Substitutions in a nanobody designed against a ParB/Sulfiredoxin domain-containing protein

The target is a ParB/Sulfiredoxin domain-containing protein from Bacteroidota: MELSLEEIEDRFNRIGKKTEKDKKHEEIFQAFELSTHKAVIPLWHTENKDIDLKKQSNDVPEIFCGVGFTILQNIDIEMLFTKIDVGNSEMFIEKELYNTSLLGEKISEIINHWENNEKLIPPTITINEINSERPLFPTDGKHRINVAHYFGATRIPILVYNQELKKVKEILL

The starting nanobody, numbered sequentially like the target, is: QVQLVETGGGLVQPGGSLRLSCTASGFTSGIIRMTWYRQAPGKQRELVAVIIFVGDPTNYTDSVRGRFTISRDNTKNMVYLQMNSLKPEDTAVYYCNVDLSDSWGQGTQVTVSS

In silico complex, binder last:
Amino acid sequence: MELSLEEIEDRFNRIGKKTEKDKKHEEIFQAFELSTHKAVIPLWHTENKDIDLKKQSNDVPEIFCGVGFTILQNIDIEMLFTKIDVGNSEMFIEKELYNTSLLGEKISEIINHWENNEKLIPPTITINEINSERPLFPTDGKHRINVAHYFGATRIPILVYNQELKKVKEILL
Amino acid sequence: QVQLVETGGGLVQPGGSLRLSCTASGFTSGIIRMTWYRQAPGKQRELVAVIIFVGDPTNYTDSVRGRFTISRDNTKNMVYLQMNSLKPEDTAVYYCNVDLSDSWGQGTQVTVSS
Repeated sequence: MELSLEEIEDRFNRIGKKTEKDKKHEEIFQAFELSTHKAVIPLWHTENKDIDLKKQSNDVPEIFCGVGFTILQNIDIEMLFTKIDVGNSEMFIEKELYNTSLLGEKISEIINHWENNEKLIPPTITINEINSERPLFPTDGKHRINVAHYFGATRIPILVYNQELKKVKEILL
Repeated sequence: QVQLVETGGGLVQPGGSLRLSCTASGFTSGIIRMTWYRQAPGKQRELVAVIIFVGDPTNYTDSVRGRFTISRDNTKNMVYLQMNSLKPEDTAVYYCNVDLSDSWGQGTQVTVSS
């Protein structure tokens, strides 16, 4: 009795348990390989009350306590791309979302959230003094920007610490 | 008024290491970042390394990347600059700064010479 291809793959994959997250990643990735993926609409939390910055770090230092933020709405995503420094990453200009195995799970996680109409926290944008041609740095949300752009977003919200708000506005607005 | 104290400088041979420390006090609101700068004689002050306190993302100027490491100690409100593989070009007064403020400490002298 000959085993099916699926049965053979199951036997080779038995060493480790696949999580629900792993199964979902494989499903979404395969849909992109086959060009059968769903279109998604990027959805964002846009109110401060829905965002807890302390959840972005397990070890928030005492001197960070009391830092406030502002959500800037409707930021031109192409303008943002011209100002962000991401080192040698080309993820923001890539049309192919699944370009590296290390990052594919984060991409699939974002897509899964938006497929389920779940909101995500806006990317956090800070000042980058090291590179005057790329004067902004995304401390969080690089993948969310890329996925939103891939699905046709032209304007997104961003999160900016209040201490830097004036300077970020000068760069983007 | 924010007070900045830099320590840990000294004389070291090329290829050696030093660890600089920065303590900030006197702030009345939260601090989001700390930055190391340096200034060699006759040169403008230049950025060396930055740390942002949520998630600890760091960045470095190209001339020190891979040799210098910025870090923090949450329990002491201190930021460090570990400098390895020092070169004569690294000779400068090193300053720390918080949140891009105009307040500066005295700095700490680093001299790399054989």

All structures and effects described here are computed predictions, and none has been confirmed by experiment.

The first mutant, N59D, alters a CDR2 asparagine that rests against target I130. It is predicted to be tolerated, without benefit, so the starting design remains the reference. D59 keeps that contact and hydrogen-bonds to target N128, but lies near the like charge of target D85, and nanobody Y37 loses its hydrogen bond to target E129. These effects may cancel.

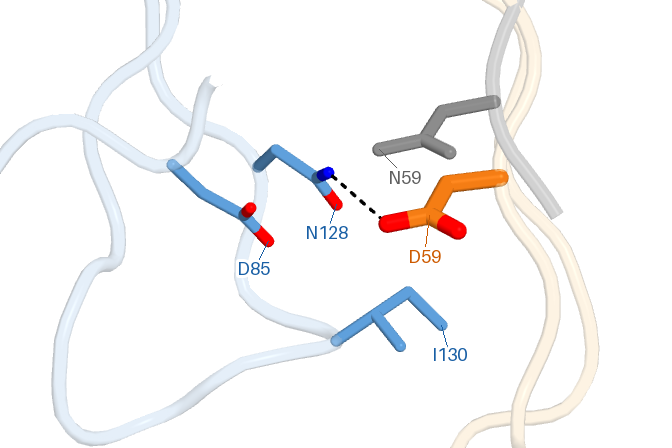
N59D near target D85, N128 and I130, with the old side chain gray, the new one orange and target residues blue. Here and below, any dashes link polar atoms that lie close in one sampled model; the text follows the consensus of the predictions, so the two can differ.

P57V replaces a CDR2 proline lying on target F137 and T139. The result is a predicted gain, and this mutant becomes the reference. Valine touches the same two residues, so the contacts alone do not explain the gain; its branched side chain or freer backbone may fit this strand surface better.

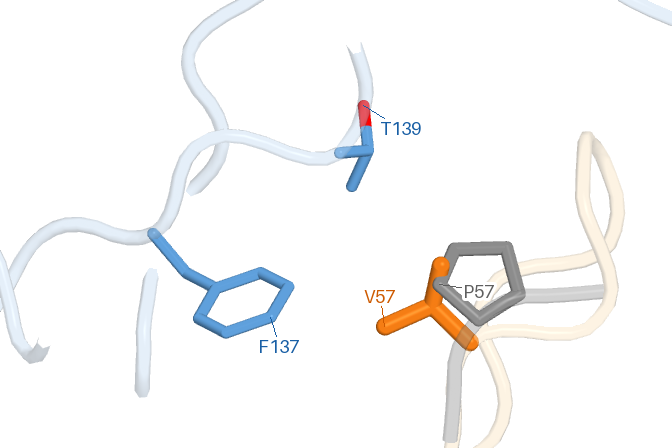
P57V with target F137 and T139.

In CDR1, R33Y removes an arginine that packs against target I127, hydrogen-bonds to its backbone and forms a salt bridge with target E164. The mutant underperforms severely in silico, and no reliable complex is predicted. Tyrosine cannot supply the positive charge, which probably helps anchor the loop on this acidic part of the target.

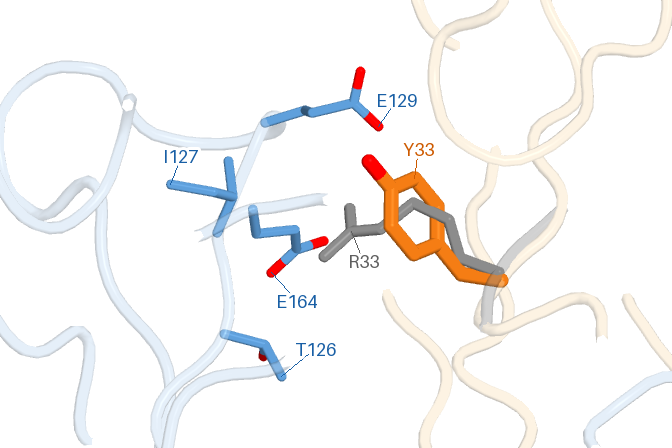
R33Y overlaid on the earlier pose, with target T126, I127, E129 and E164.

G30A adds a methyl group to a CDR1 glycine whose backbone hydrogen-bonds to target Q163. A large predicted loss follows, leaving the binding mode uncertain. The position may offer little room, or may need a backbone conformation that glycine adopts most easily.

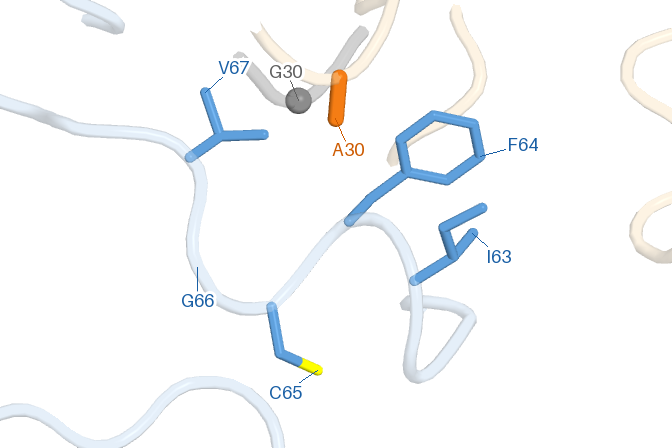
G30A beside target I63, F64, C65, G66 and V67.

I31V shortens the next residue, which touches target I63 and shares a backbone-to-backbone hydrogen bond with it. The change is computed to be neutral and is not retained. Valine preserves both interactions, suggesting that the extra carbon of isoleucine contributes little.

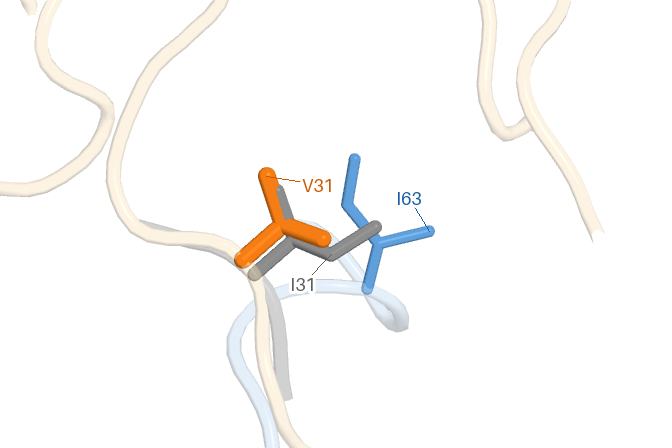
I31V against target I63.

V50I+F53L changes two CDR2 residues: V50 only grazes target I130, while F53 covers target P61 and I63. The pair is expected to hurt. I50 now reaches target E129 and I130, but L53 retains only I63. Losing the aromatic ring's contact with P61 is a plausible cause, although the two effects cannot be separated.

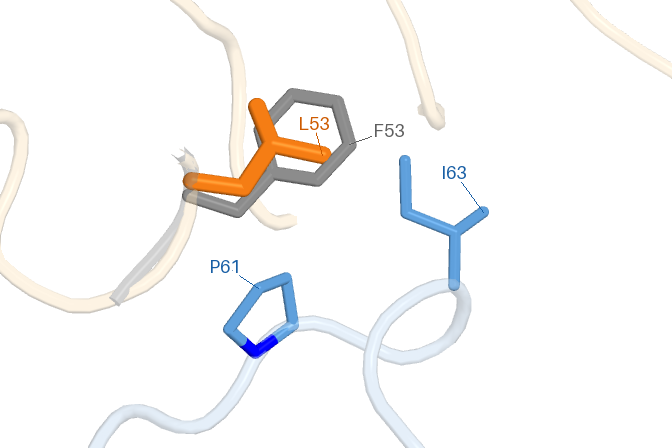
F53L, from the double mutant, with target P61 and I63.

I32P+R33T replaces both the CDR1 isoleucine that contacts target F64, V67, Y161 and E164 and the arginine that engages target I127 and E164. It is predicted to be highly damaging, with no dependable placement on the target. Removing the arginine may suffice, as R33Y suggests, but proline could also distort the loop.

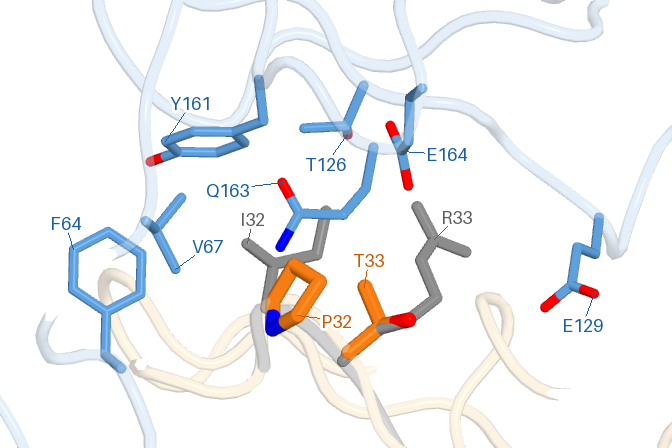
I32P+R33T overlaid on the earlier pose, with target F64, V67, T126, E129, Y161, Q163 and E164.

V57L enlarges the valine on target F137 and T139. The mutant performs much like the reference in silico, and valine stays. Leucine meets the same partners, while nanobody I32 loses touch with target F64. The site seems to accept either aliphatic residue without rewarding extra bulk.

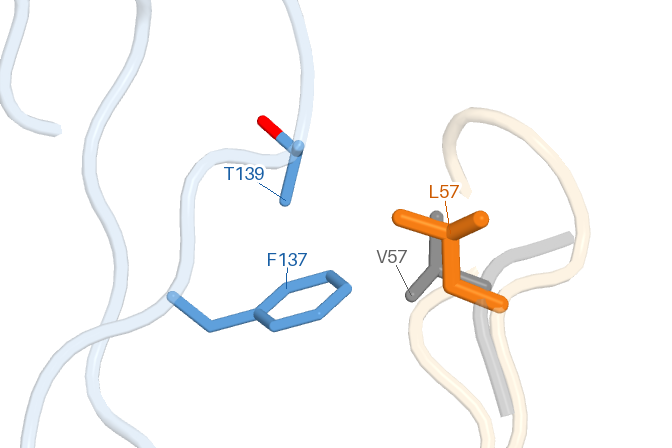
V57L with target F137 and T139.

I31L+R33N alters the residue paired with target I63 together with the arginine that bridges to target E164. The predicted loss is large, and the complex is no longer modelled with confidence. Asparagine lacks the reach and charge of arginine, a likely explanation given the other replacements at 33, though leucine may contribute.

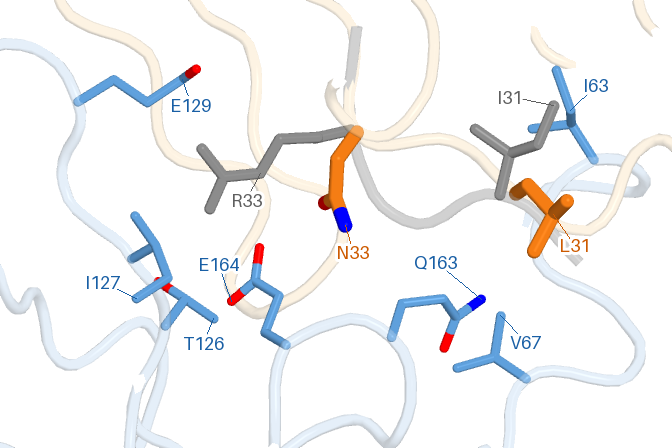
I31L+R33N overlaid on the earlier pose, with target I63, V67, T126, I127, E129, Q163 and E164.

I52K puts a charge in place of a CDR2 isoleucine that touches target T139. It is predicted to be tolerated but does not displace the reference. Lysine keeps T139, forms a salt bridge with target E129 and hydrogen-bonds to target T126 and the I127 backbone. Nanobody R33 meanwhile loses its own bond to that backbone, so competition, along with the cost of desolvating a charge, may offset the new interactions.

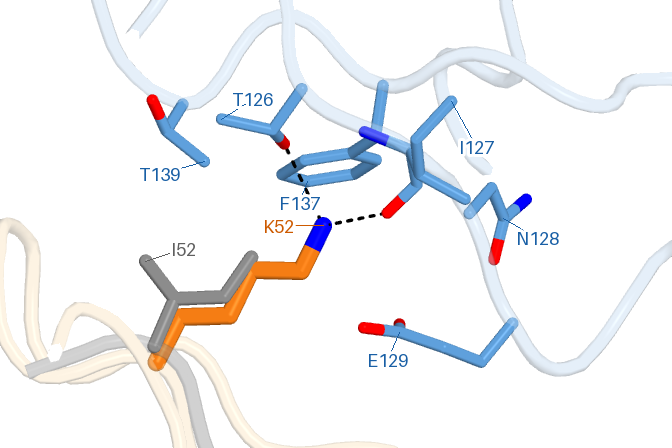
I52K among target T126, I127, N128, E129, F137 and T139.

I32L moves the branch point of the side chain contacting target F64, V67, Y161 and E164. Little change is predicted, and the substitution is set aside. Leucine keeps only Y161 and E164, while nanobody N74 regains a contact with target P61. Packing on F64 and V67 from position 32 therefore appears dispensable.

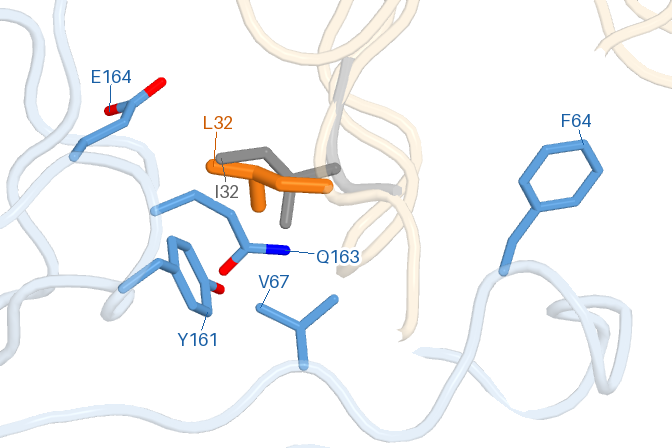
I32L with target F64, V67, Y161, Q163 and E164.

G30P+I31M replaces the two CDR1 residues whose backbones bond to target Q163 and I63. The combination is expected to hurt badly and yields no credible pose. Proline restricts the backbone and lacks an amide hydrogen, so it probably suits position 30 poorly, but the part played by methionine is unresolved.

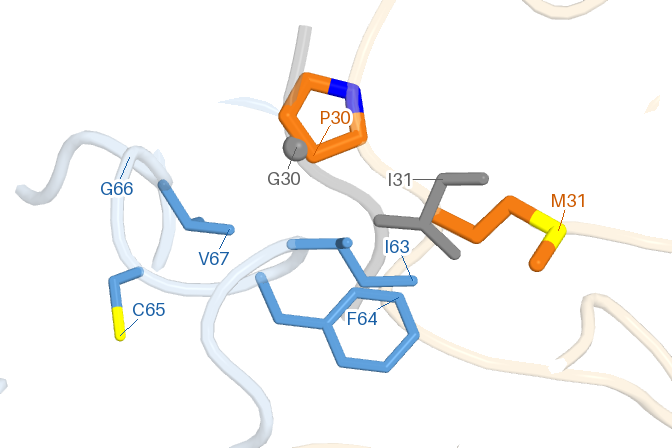
G30P+I31M beside target I63, F64, C65, G66 and V67.

F53L+V57D changes the phenylalanine on target P61 and I63 and the valine on target F137 and T139. This mutant underperforms by a wide margin in silico, with its docking left uncertain. Because F53L still allowed a defined complex alongside V50I, a carboxylate against the F137 ring is a likely additional burden, though V57D is not tested alone.

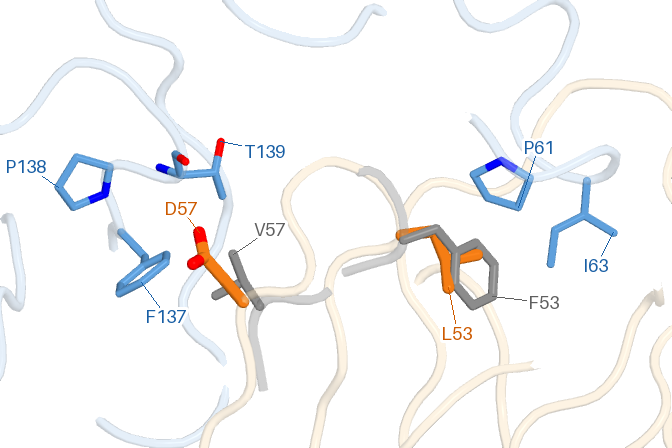
F53L+V57D with target P61, I63, F137, P138 and T139.

G30S places a small polar side chain on the glycine bonded to target Q163. It gives a predicted loss, milder than that of G30A. Serine keeps the Q163 bond, touches target V67 and hydrogen-bonds to the target I63 backbone. However, nanobody I31 shifts its packing from target I63 to F64, I32 leaves F64, and F53 leaves I63. A side chain here seems to disturb its neighbors, with the hydroxyl perhaps compensating in part.

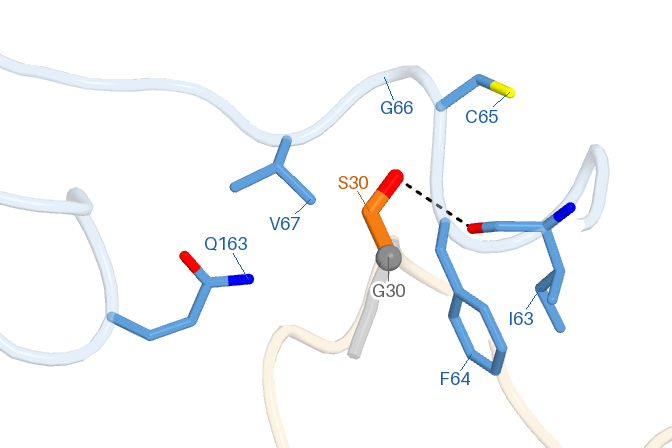
G30S with target I63, F64, C65, G66, V67 and Q163.

I32V+V54P trims the isoleucine on target F64, V67, Y161 and E164 and replaces a CDR2 valine that also touches F64. The pair is predicted to be advantageous, and both substitutions enter the reference. V32 contacts target V67, Y161 and Q163, while P54 contacts F64 and Y161. The two may share this largely hydrophobic patch more comfortably, and proline may stiffen CDR2, but neither can be credited individually.

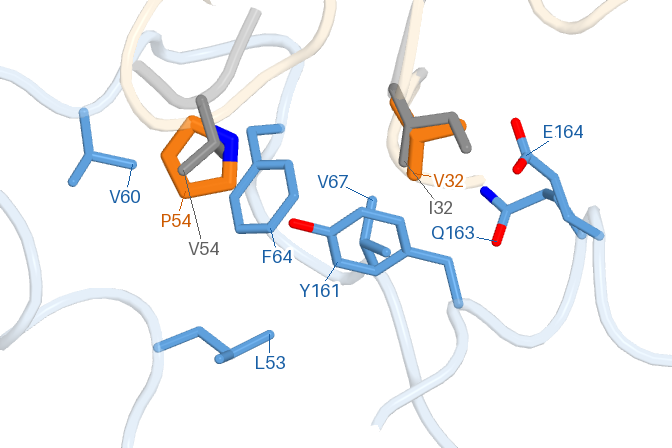
I32V+V54P with target L53, V60, F64, V67, Y161, Q163 and E164.

G55N adds a side chain to a CDR2 glycine with no consistent target contact. The mutant outperforms the reference in silico and replaces it. N55 hydrogen-bonds to the backbone of target T139; nanobody P54 also reaches target V60, and N74 bonds to target D59. Asparagine tolerates many of the turn conformations of glycine, so it probably adds a polar anchor without straining the loop.

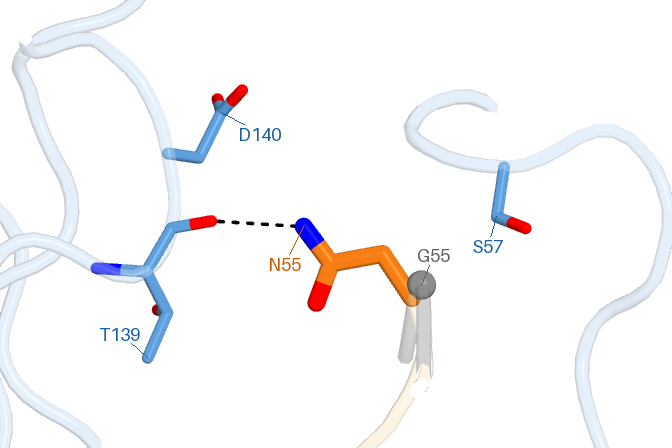
G55N near target S57, T139 and D140.

In CDR3, L100I rearranges a leucine that lies against target I127, E129 and K167. The effect is computed to be negligible, and leucine is kept. Isoleucine holds I127 and E129 but misses K167, and nanobody N77 loses target I63, suggesting that those two contacts matter little.

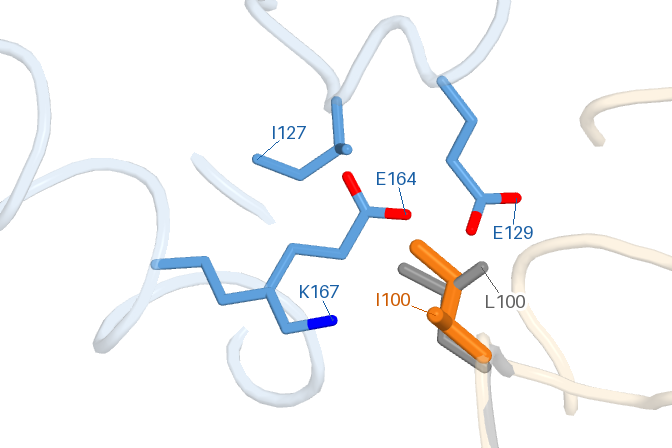
L100I with target I127, E129, E164 and K167.

V32D+V57P introduces an acid at the valine contacting target V67, Y161 and Q163 and restores proline against target F137 and T139. It is predicted to be severely damaging, and no convincing complex emerges. Since the starting design docks with P57, suspicion falls mainly on an aspartate in nonpolar surroundings near target E164, although the reversion may add to the loss.

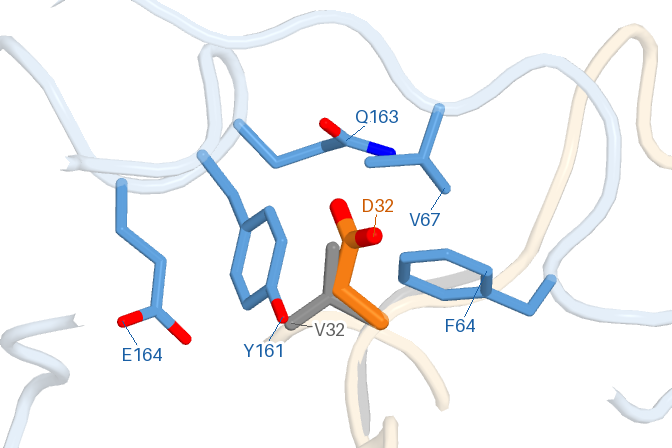
V32D, from the double mutant, overlaid on the earlier pose with target F64, V67, Y161, Q163 and E164.

The best design carries I32V+V54P+G55N+P57V, has a confidently modelled interface and shows a large predicted gain over the start. Its sequence is: QVQLVETGGGLVQPGGSLRLSCTASGFTSGIVRMTWYRQAPGKQRELVAVIIFPNDVTNYTDSVRGRFTISRDNTKNMVYLQMNSLKPEDTAVYYCNVDLSDSWGQGTQVTVSS

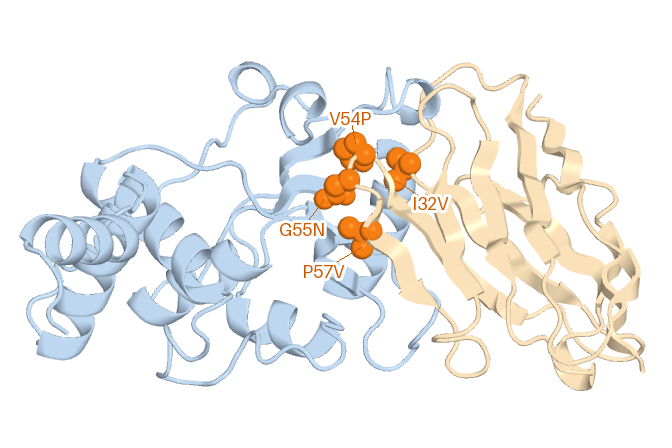
The final complex, with the target pale blue, the nanobody pale orange and side chains that differ from the start as orange spheres.

For this target, the predictions favor a CDR1 with glycine at 30 and isoleucine or valine at 31, whose backbones bond to target Q163 and I63, followed by an aliphatic residue at 32 and an arginine at 33 that reaches target I127 and E164. In CDR2 they favor aromatic F53 over target P61 and I63, P54 on target F64 in combination with V32, N55 bonded to the target T139 backbone, and valine or leucine at 57 on target F137. Leucine or isoleucine serves at 100 against target I127. Framework residues Y37 and L47 meet target E129, and R72 and N74 meet target D59, but their importance is untested.

The predictions argue against adding a side chain at 30 or replacing R33 and, on the weaker evidence of double mutants, against shrinking F53 or placing aspartate at 32 or 57. Extra polar bonds from 52 or 59 bring no predicted benefit, possibly because they come at the expense of existing ones.